What a minibinder needs to hold ferrous iron transport protein A

The surface this binder covers on ferrous iron transport protein A, from Gammaproteobacteria, is a largely nonpolar patch formed by a helix, neighbouring strands and their loops, with charged residues around it. The 81-residue binder lays two helices and the loop between them across that patch.

Target sequence: MPAAVSLNQLPKGAWAVVRRLAGGSELASRLAGLGLVVGARLVVLQNAGHGPMLVNVRDTRIALGRGEATKVLVEEAAP

Starting binder: SMTAKEITDEIVDRLIGRKKTPELDKIAEKLAKKSFDYASTKLKKKKSKGKKKEELQKELDKLYKEMANIFDELMKELKKN

Computed backbone of the complex, before any changes:
């Protein structure tokens, strides 16, 4: 099975696909409001290792807190 | 005149590539929180009806004002020497 990693570990420029949302159905519903659903493609726009991450999910730019980013499990993908 | 999406896009666009400062980090944290709340509330409203939908719209209006204030805060910060 391909390994999924936490979104907060991916560097600027990395492309990924959402594989799993940890943290329960309430958090998953809230993340879905940002477009972070299983199968969604994203690219990391900024990740300094602290503070929120900036990502582009499909056609939407978002700022995501580190606690939420740790709960988005992704598989790194080609552009 | 701007939508919540446009506000988020503009803030993110201005944050990308700039040197991170404690002030810009605070603005990004506020955006992360309010845009998250806005998006989740909008989804709840889409699934709701009647009085609940009206209550959620009032919450969206409040969150929108807060996001607009974050954009103003960013523009003010970017004008400093």
């Amino acid at each position: 099975m391909p390994a999924a990693v936490s979104l907060n570990q991916l560097p600027k420029g990395a492309w990924a696909v959402v594989r799993r949302l940890a943290g329960g159905s309430e958090l998953a519903s809230r993340l879905a409001g940002l477009g972070l659903v299983v199968g969604a493609r994203l690219v990391v726009l900024q990740n300094a290792g602290h503070g929120p991450m900036l990502v582009n999910v499909r056609d939407t730019r978002i700022a995501l807190g580190r606690g939420e980013a740790t709960k988005v499990l992704v598989e790194e993908a080609a552009p | 005149s701007m939508t919540a999406k446009e506000i988020t896009d503009e803030i993110v666009d201005r944050l990308i590539g700039r040197k991170k400062t404690p002030e810009l980090d605070k603005i990004a944290e506020k955006l992360a929180k309010k845009s998250f709340d806005y998006a989740s509330t909008k989804l709840k409203k889409k699934k709701s009806k009647g009085k609940k939908k009206e209550e959620l719209q009032k919450e969206l209006d409040k969150l929108y004002k807060e996001m607009a204030n974050i954009f103003d805060e960013l523009m003010k910060e970017l004008k400093k020497n």

The binder's first helix lies along the target's Leu54, Asp59 and Arg61. Its second runs from the target's Pro52 and Ala63 to Arg30, Leu31 and Leu34. All structures and outcomes here come from computation, not from laboratory measurement. Every change is to the binder, and each mutant is built from and compared with the template, meaning the best design so far.

1. Is the mutant with p.Ala32Met and p.Phe36Tyr a weaker or stronger partner for the target? Much weaker, the prediction says. In the template's second helix, Ala32 nestles against the target's Pro52, Ala63 and Leu64, while Phe36 meets its Leu27, Arg30, Leu31, Leu34 and Glu68. The mutant has no reliable modelled placement. Methionine may crowd a tight spot, or tyrosine's hydroxyl may suit the leucines poorly, but the two effects cannot be separated.

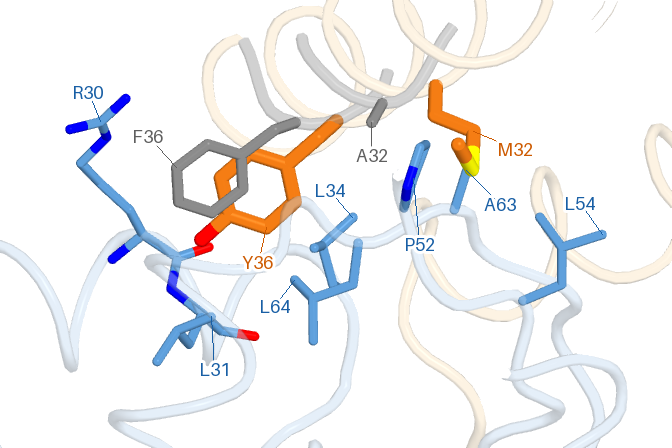
Changes p.Ala32Met and p.Phe36Tyr are overlaid on the template's pose near target Leu31, Leu34, Pro52 and Ala63, with old side chains gray, new ones orange and target residues blue. In every panel, a dashed line is a polar contact in that particular model; the description keeps to bonds found in a majority of the models.

2. Assume p.Ala28Leu is introduced. Is binding predicted to drop? Yes, steeply. Ala28, in the second helix, rests its methyl group on the target's Pro52. With leucine there, no dependable complex emerges, which suggests that the helix lies too close to the proline to admit three more carbons.

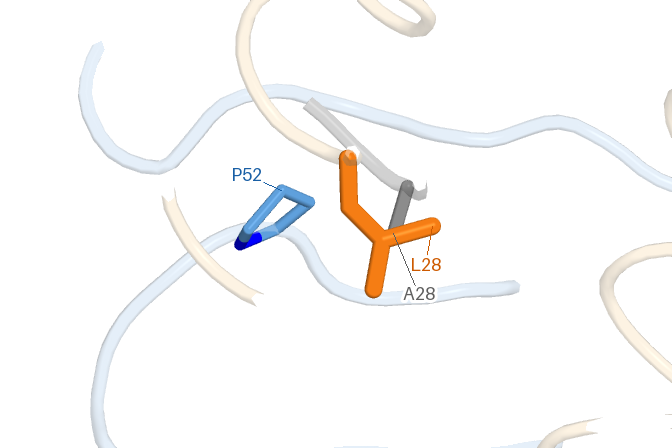
Change p.Ala28Leu is shown beside target Pro52.

3. Do p.Asp25Gly and p.Ser40Glu make the binder stick better? No, they make predicted binding far worse. In the second helix, Asp25 only grazes the target's His50 and Pro52, and Ser40 leans on its Arg30. The mutant's position on the target is uncertain. Glycine may loosen the helix, or glutamate may be too long for serine's place despite the nearby positive charge.

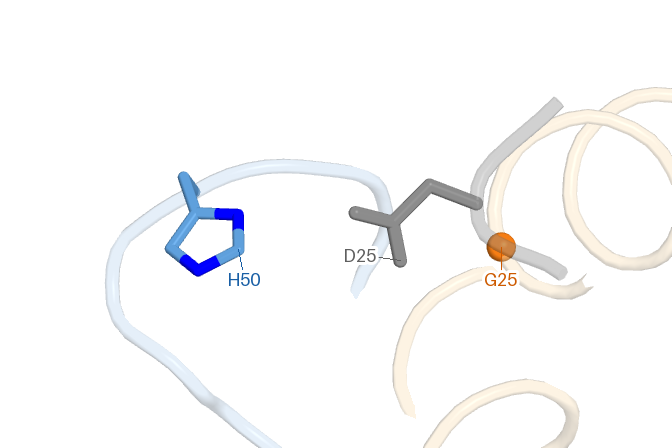
Change p.Asp25Gly is overlaid on the template's pose near target His50.

4. How does p.Asp9Asn stack up against the template? It is ahead in predicted binding. Asp9, in the first helix, lies against the target's Arg61. Asparagine keeps that contact and adds hydrogen bonds to the backbone of Asp59 and Arg61, plausibly because its amide can donate them where a carboxylate cannot. The binder's Lys5 also gains a salt bridge with target Asp59, although its Asp13 loses packing against Arg61. This mutant becomes the template.

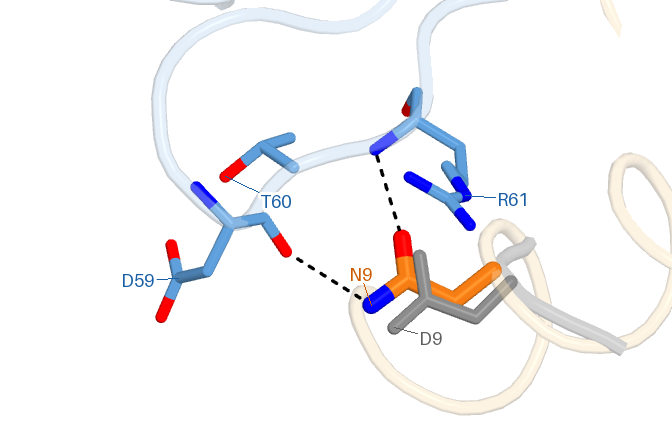
Change p.Asp9Asn is shown with target Asp59, Thr60 and Arg61.

5. Does p.Ser35Val bring about stronger binding? No, predicted binding weakens sharply. Ser35, in the second helix, just brushes the target's Leu34 and Ala63, and the valine mutant finds no convincing fit. Such light contacts do little to explain the loss, though a branched side chain may need more room than the gap offers.

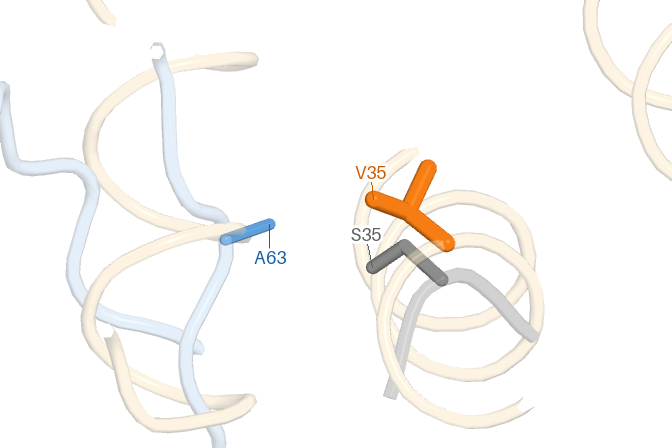
Change p.Ser35Val is overlaid on the template's pose near target Ala63.

6. With p.Ala32His and p.Ala39Ser, is the binder a weaker or stronger partner? Far weaker, as modelled. Binder Ala32 faces the target's Pro52, Ala63 and Leu64, and Ala39, two turns along, sits against its Gly33 and Leu34. No trustworthy arrangement remains. Both changes add polarity at close nonpolar contacts, and histidine adds bulk, so either could be responsible.

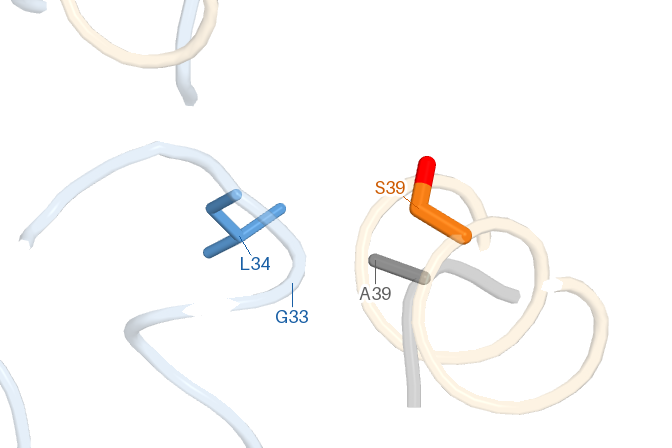
Change p.Ala39Ser is overlaid on the template's pose near target Gly33 and Leu34.

7. Suppose p.Asp25Glu is made. Is binding expected to fall? Yes, by a wide margin. Asp25 makes only glancing contact with the target's His50, and glutamate keeps the charge while adding one carbon. Even so, the mutant cannot be placed with confidence. The contacts do not explain why.

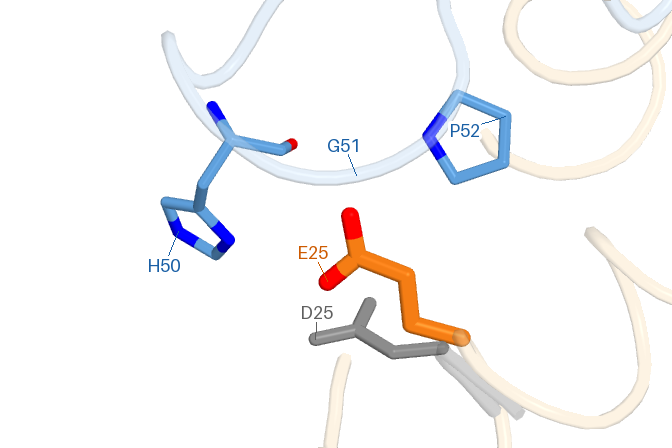
Change p.Asp25Glu is overlaid on the template's pose near target His50, Gly51 and Pro52.

8. Does p.Val12Leu help the binder hold on? No, computed binding gets much worse. Val12, in the first helix, fits against the target's Leu54 and Arg61. Leucine keeps Arg61 and reaches Ile62 and Ala63, but gives up Leu54, and the binder shifts. Binder Lys5, Leu15 and Leu31 lose their packing against target Asp59, Leu54 and Ala63, respectively. The larger side chain seems to lever the binder out of place.

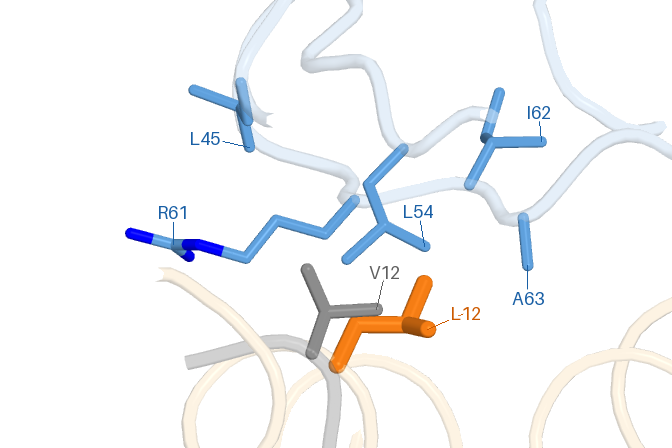
Change p.Val12Leu is shown with target Leu54, Arg61, Ile62 and Ala63.

9. How does the mutant with p.Val12Glu and p.Glu29Tyr compare with the template? It is predicted to trail far behind. Val12 ordinarily meets the target's Leu54 and Arg61, and Glu29, in the second helix, meets its Pro52. The mutant settles into no clear binding mode. Pressing a charge against Leu54 is probably costly, but the bulky tyrosine could also be at fault.

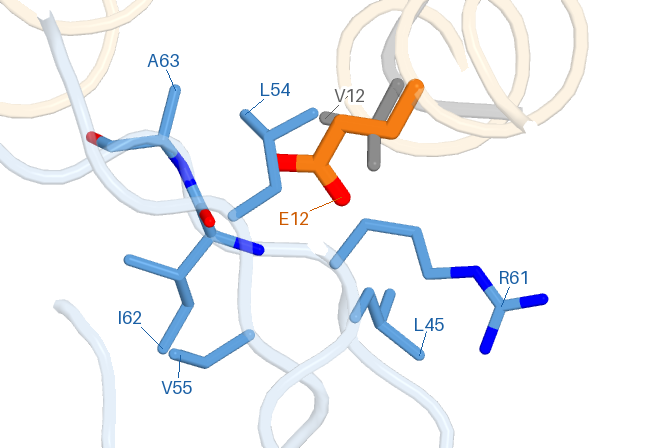
Change p.Val12Glu is overlaid on the template's pose near target Leu54, Arg61 and Ala63.

10. Does p.Lys5Tyr yield stronger binding than the template's? No, it is predicted to weaken binding greatly. Lys5, early in the first helix, lies against the target's Asp59 and Thr60 and forms a salt bridge with the aspartate. Tyrosine leaves the docking unresolved, perhaps because a rigid, neutral ring cannot stand in for a flexible, positive side chain.

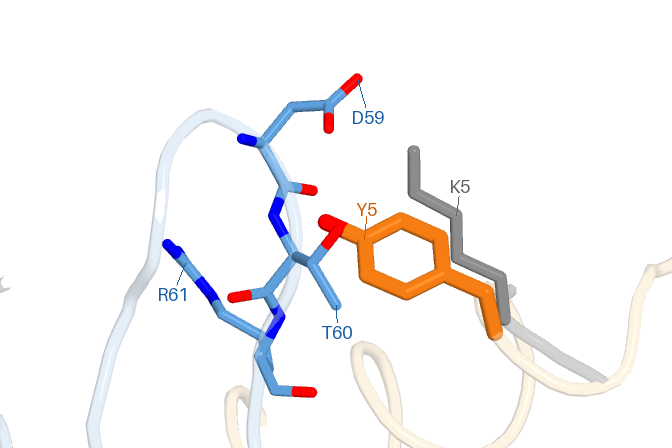
Change p.Lys5Tyr is overlaid on the template's pose near target Asp59, Thr60 and Arg61.

11. Is the p.Lys5Arg mutant a weaker or stronger partner? Neither, according to the prediction. Arginine trades lysine's salt bridge and packing for hydrogen bonds to the target's Thr60 and the backbone of its Asp59. The exchange appears even, suggesting that either long, basic side chain suits this site. The template keeps lysine.

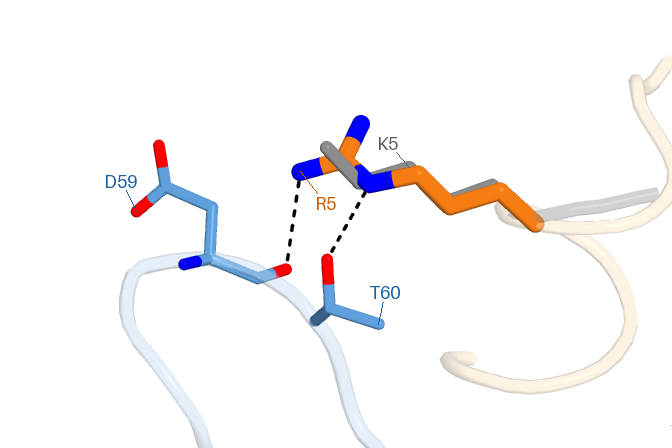
Change p.Lys5Arg is shown with target Asp59 and Thr60.

12. Assume p.Val12Ile and p.Glu29Gln go in together. Is binding predicted to drop? Yes, heavily. Isoleucine adds one carbon where Val12 meets the target's Leu54 and Arg61, and glutamine removes the charge beside its Pro52. No credible complex results. A strict size limit at binder position 12 would fit all three replacements tried there, though the glutamine may contribute.

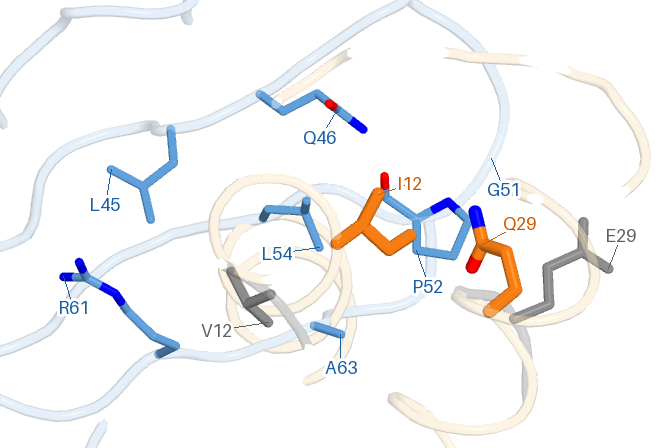
Changes p.Val12Ile and p.Glu29Gln are overlaid on the template's pose near target Pro52, Leu54 and Arg61.

13. Does p.Phe36Leu make the binder stick better? Yes, it improves predicted binding. Leucine gives up phenylalanine's contact with the target's Leu27 but keeps Arg30, Leu31, Leu34 and Glu68. Since it does better while touching less, the smaller nonpolar side chain may let the second helix settle more comfortably. This mutant, which retains Asn9, becomes the template.

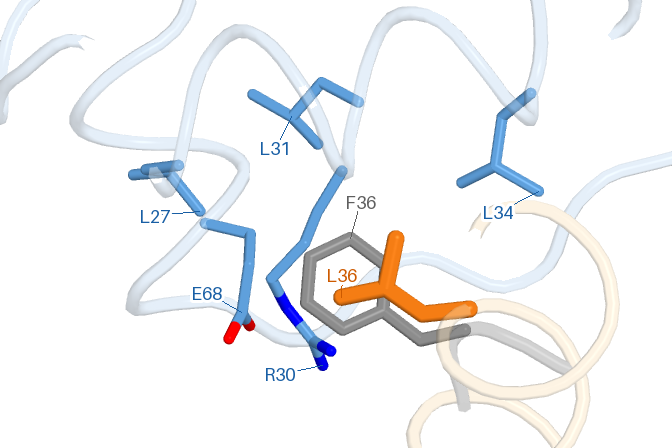
Change p.Phe36Leu is shown with target Leu27, Arg30, Leu31, Leu34 and Glu68.

14. Where does p.Ala32Pro stand against the template? Roughly level in modelled binding. Proline keeps alanine's contacts with the target's Pro52, Ala63 and Leu64 and adds Gly65, while binder Leu36 loses touch with target Glu68. Proline often strains a helix, but its compact ring seems to fit here. The template keeps alanine.

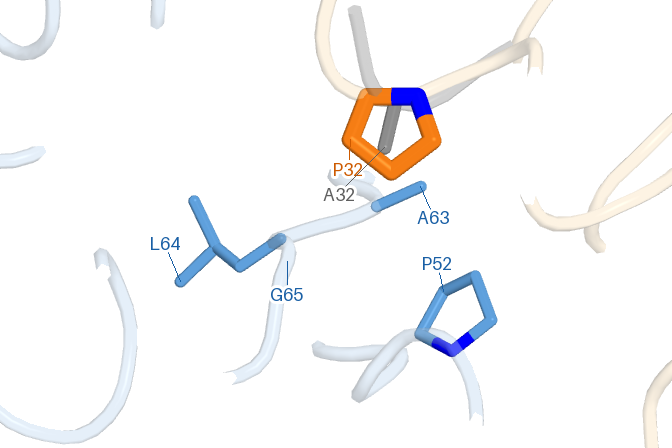
Change p.Ala32Pro is shown with target Pro52, Ala63, Leu64 and Gly65.

15. Do p.Leu31Lys and p.Leu43His bring about stronger binding? No, computed binding weakens severely. In the binder's second helix, Leu31 covers the target's Ala63 and Leu43 covers the target's Ala32. The mutant has no well-defined place on the target. Each change puts a polar group at a nonpolar contact, a likely cost, but their shares are unknown.

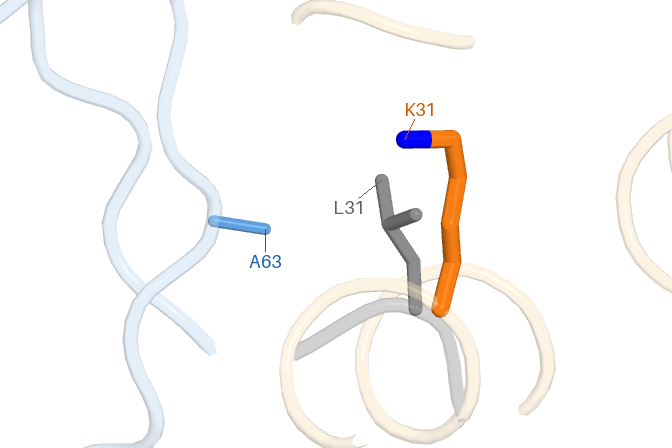
Change p.Leu31Lys is overlaid on the template's pose near target Ala63.

16. Is the mutant with p.Thr8Ser and p.Gly17Asp a weaker or stronger partner? Stronger, by prediction. In the first helix, Thr8 hardly reaches the target's Arg61, whereas serine hydrogen-bonds to that residue's backbone and touches Leu34. In the loop, Gly17 has no steady contact, whereas Asp17 bonds through its own backbone to target Gln46. Binder Val12 gains target Ile62 and Ala63, and Ile16 moves from Leu45 to Leu54, while binder Leu31 and Ala32 lose target Ala63 and Leu64, respectively. The first helix may sit closer, but neither change can be credited alone. Both are carried forward.

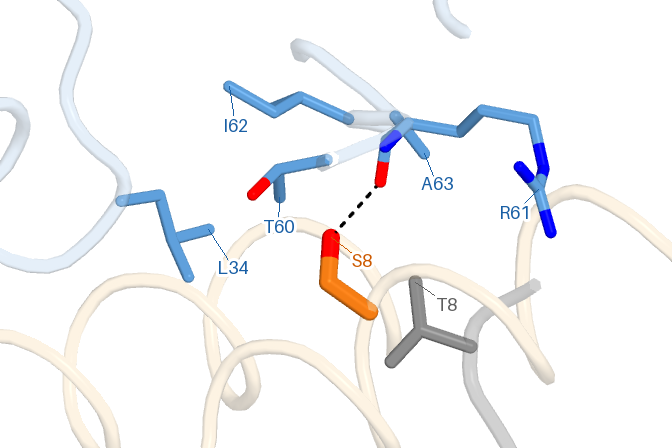
Change p.Thr8Ser is shown with target Leu34, Arg61, Ile62 and Ala63.

The best design overall carries p.Thr8Ser, p.Asp9Asn, p.Gly17Asp and p.Phe36Leu. Its modelled interface is confident, and it is predicted to bind far better than the starting binder.

Final binder: SMTAKEISNEIVDRLIDRKKTPELDKIAEKLAKKSLDYASTKLKKKKSKGKKKEELQKELDKLYKEMANIFDELMKELKKN

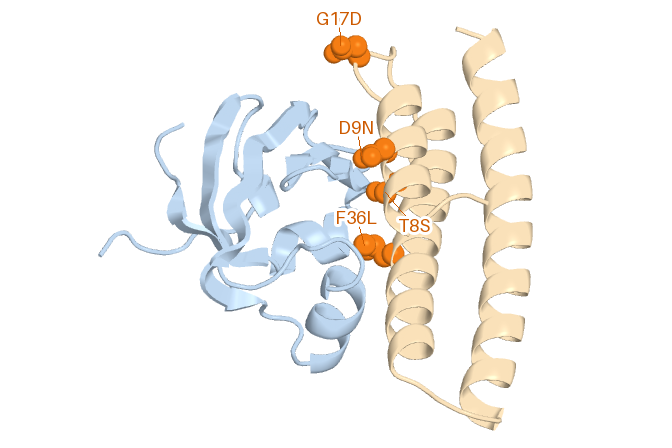
The final complex shows the target in pale blue and the binder in pale orange, with side chains that differ from the start as orange spheres.

For this target, the predictions favor close-fitting side chains over bulky ones. On the binder's first helix, they favor lysine or arginine at 5 beside target Asp59, asparagine at 9 for backbone hydrogen bonds, and valine at 12 against target Leu54 and Arg61. Ser8 and the loop's Asp17 are favored as a pair.

On the second helix, they favor alanine at 28 over target Pro52, alanine or proline at 32 beside target Ala63, and leucine at 36 against target Leu31. Asp25 and Ser35 are best kept. Binder Glu29, Leu31, Ala39, Ser40 and Leu43 were altered only in pairs, so the case for keeping each is less certain. Binder Asp13 and Asp37 form modelled salt bridges with target Arg61 and Arg30 but were never varied.

The predictions argue against tyrosine at binder position 5, against larger side chains at 12, 25, 28 and 35, and, more tentatively, against bulk at 32 and polar groups at nonpolar contacts.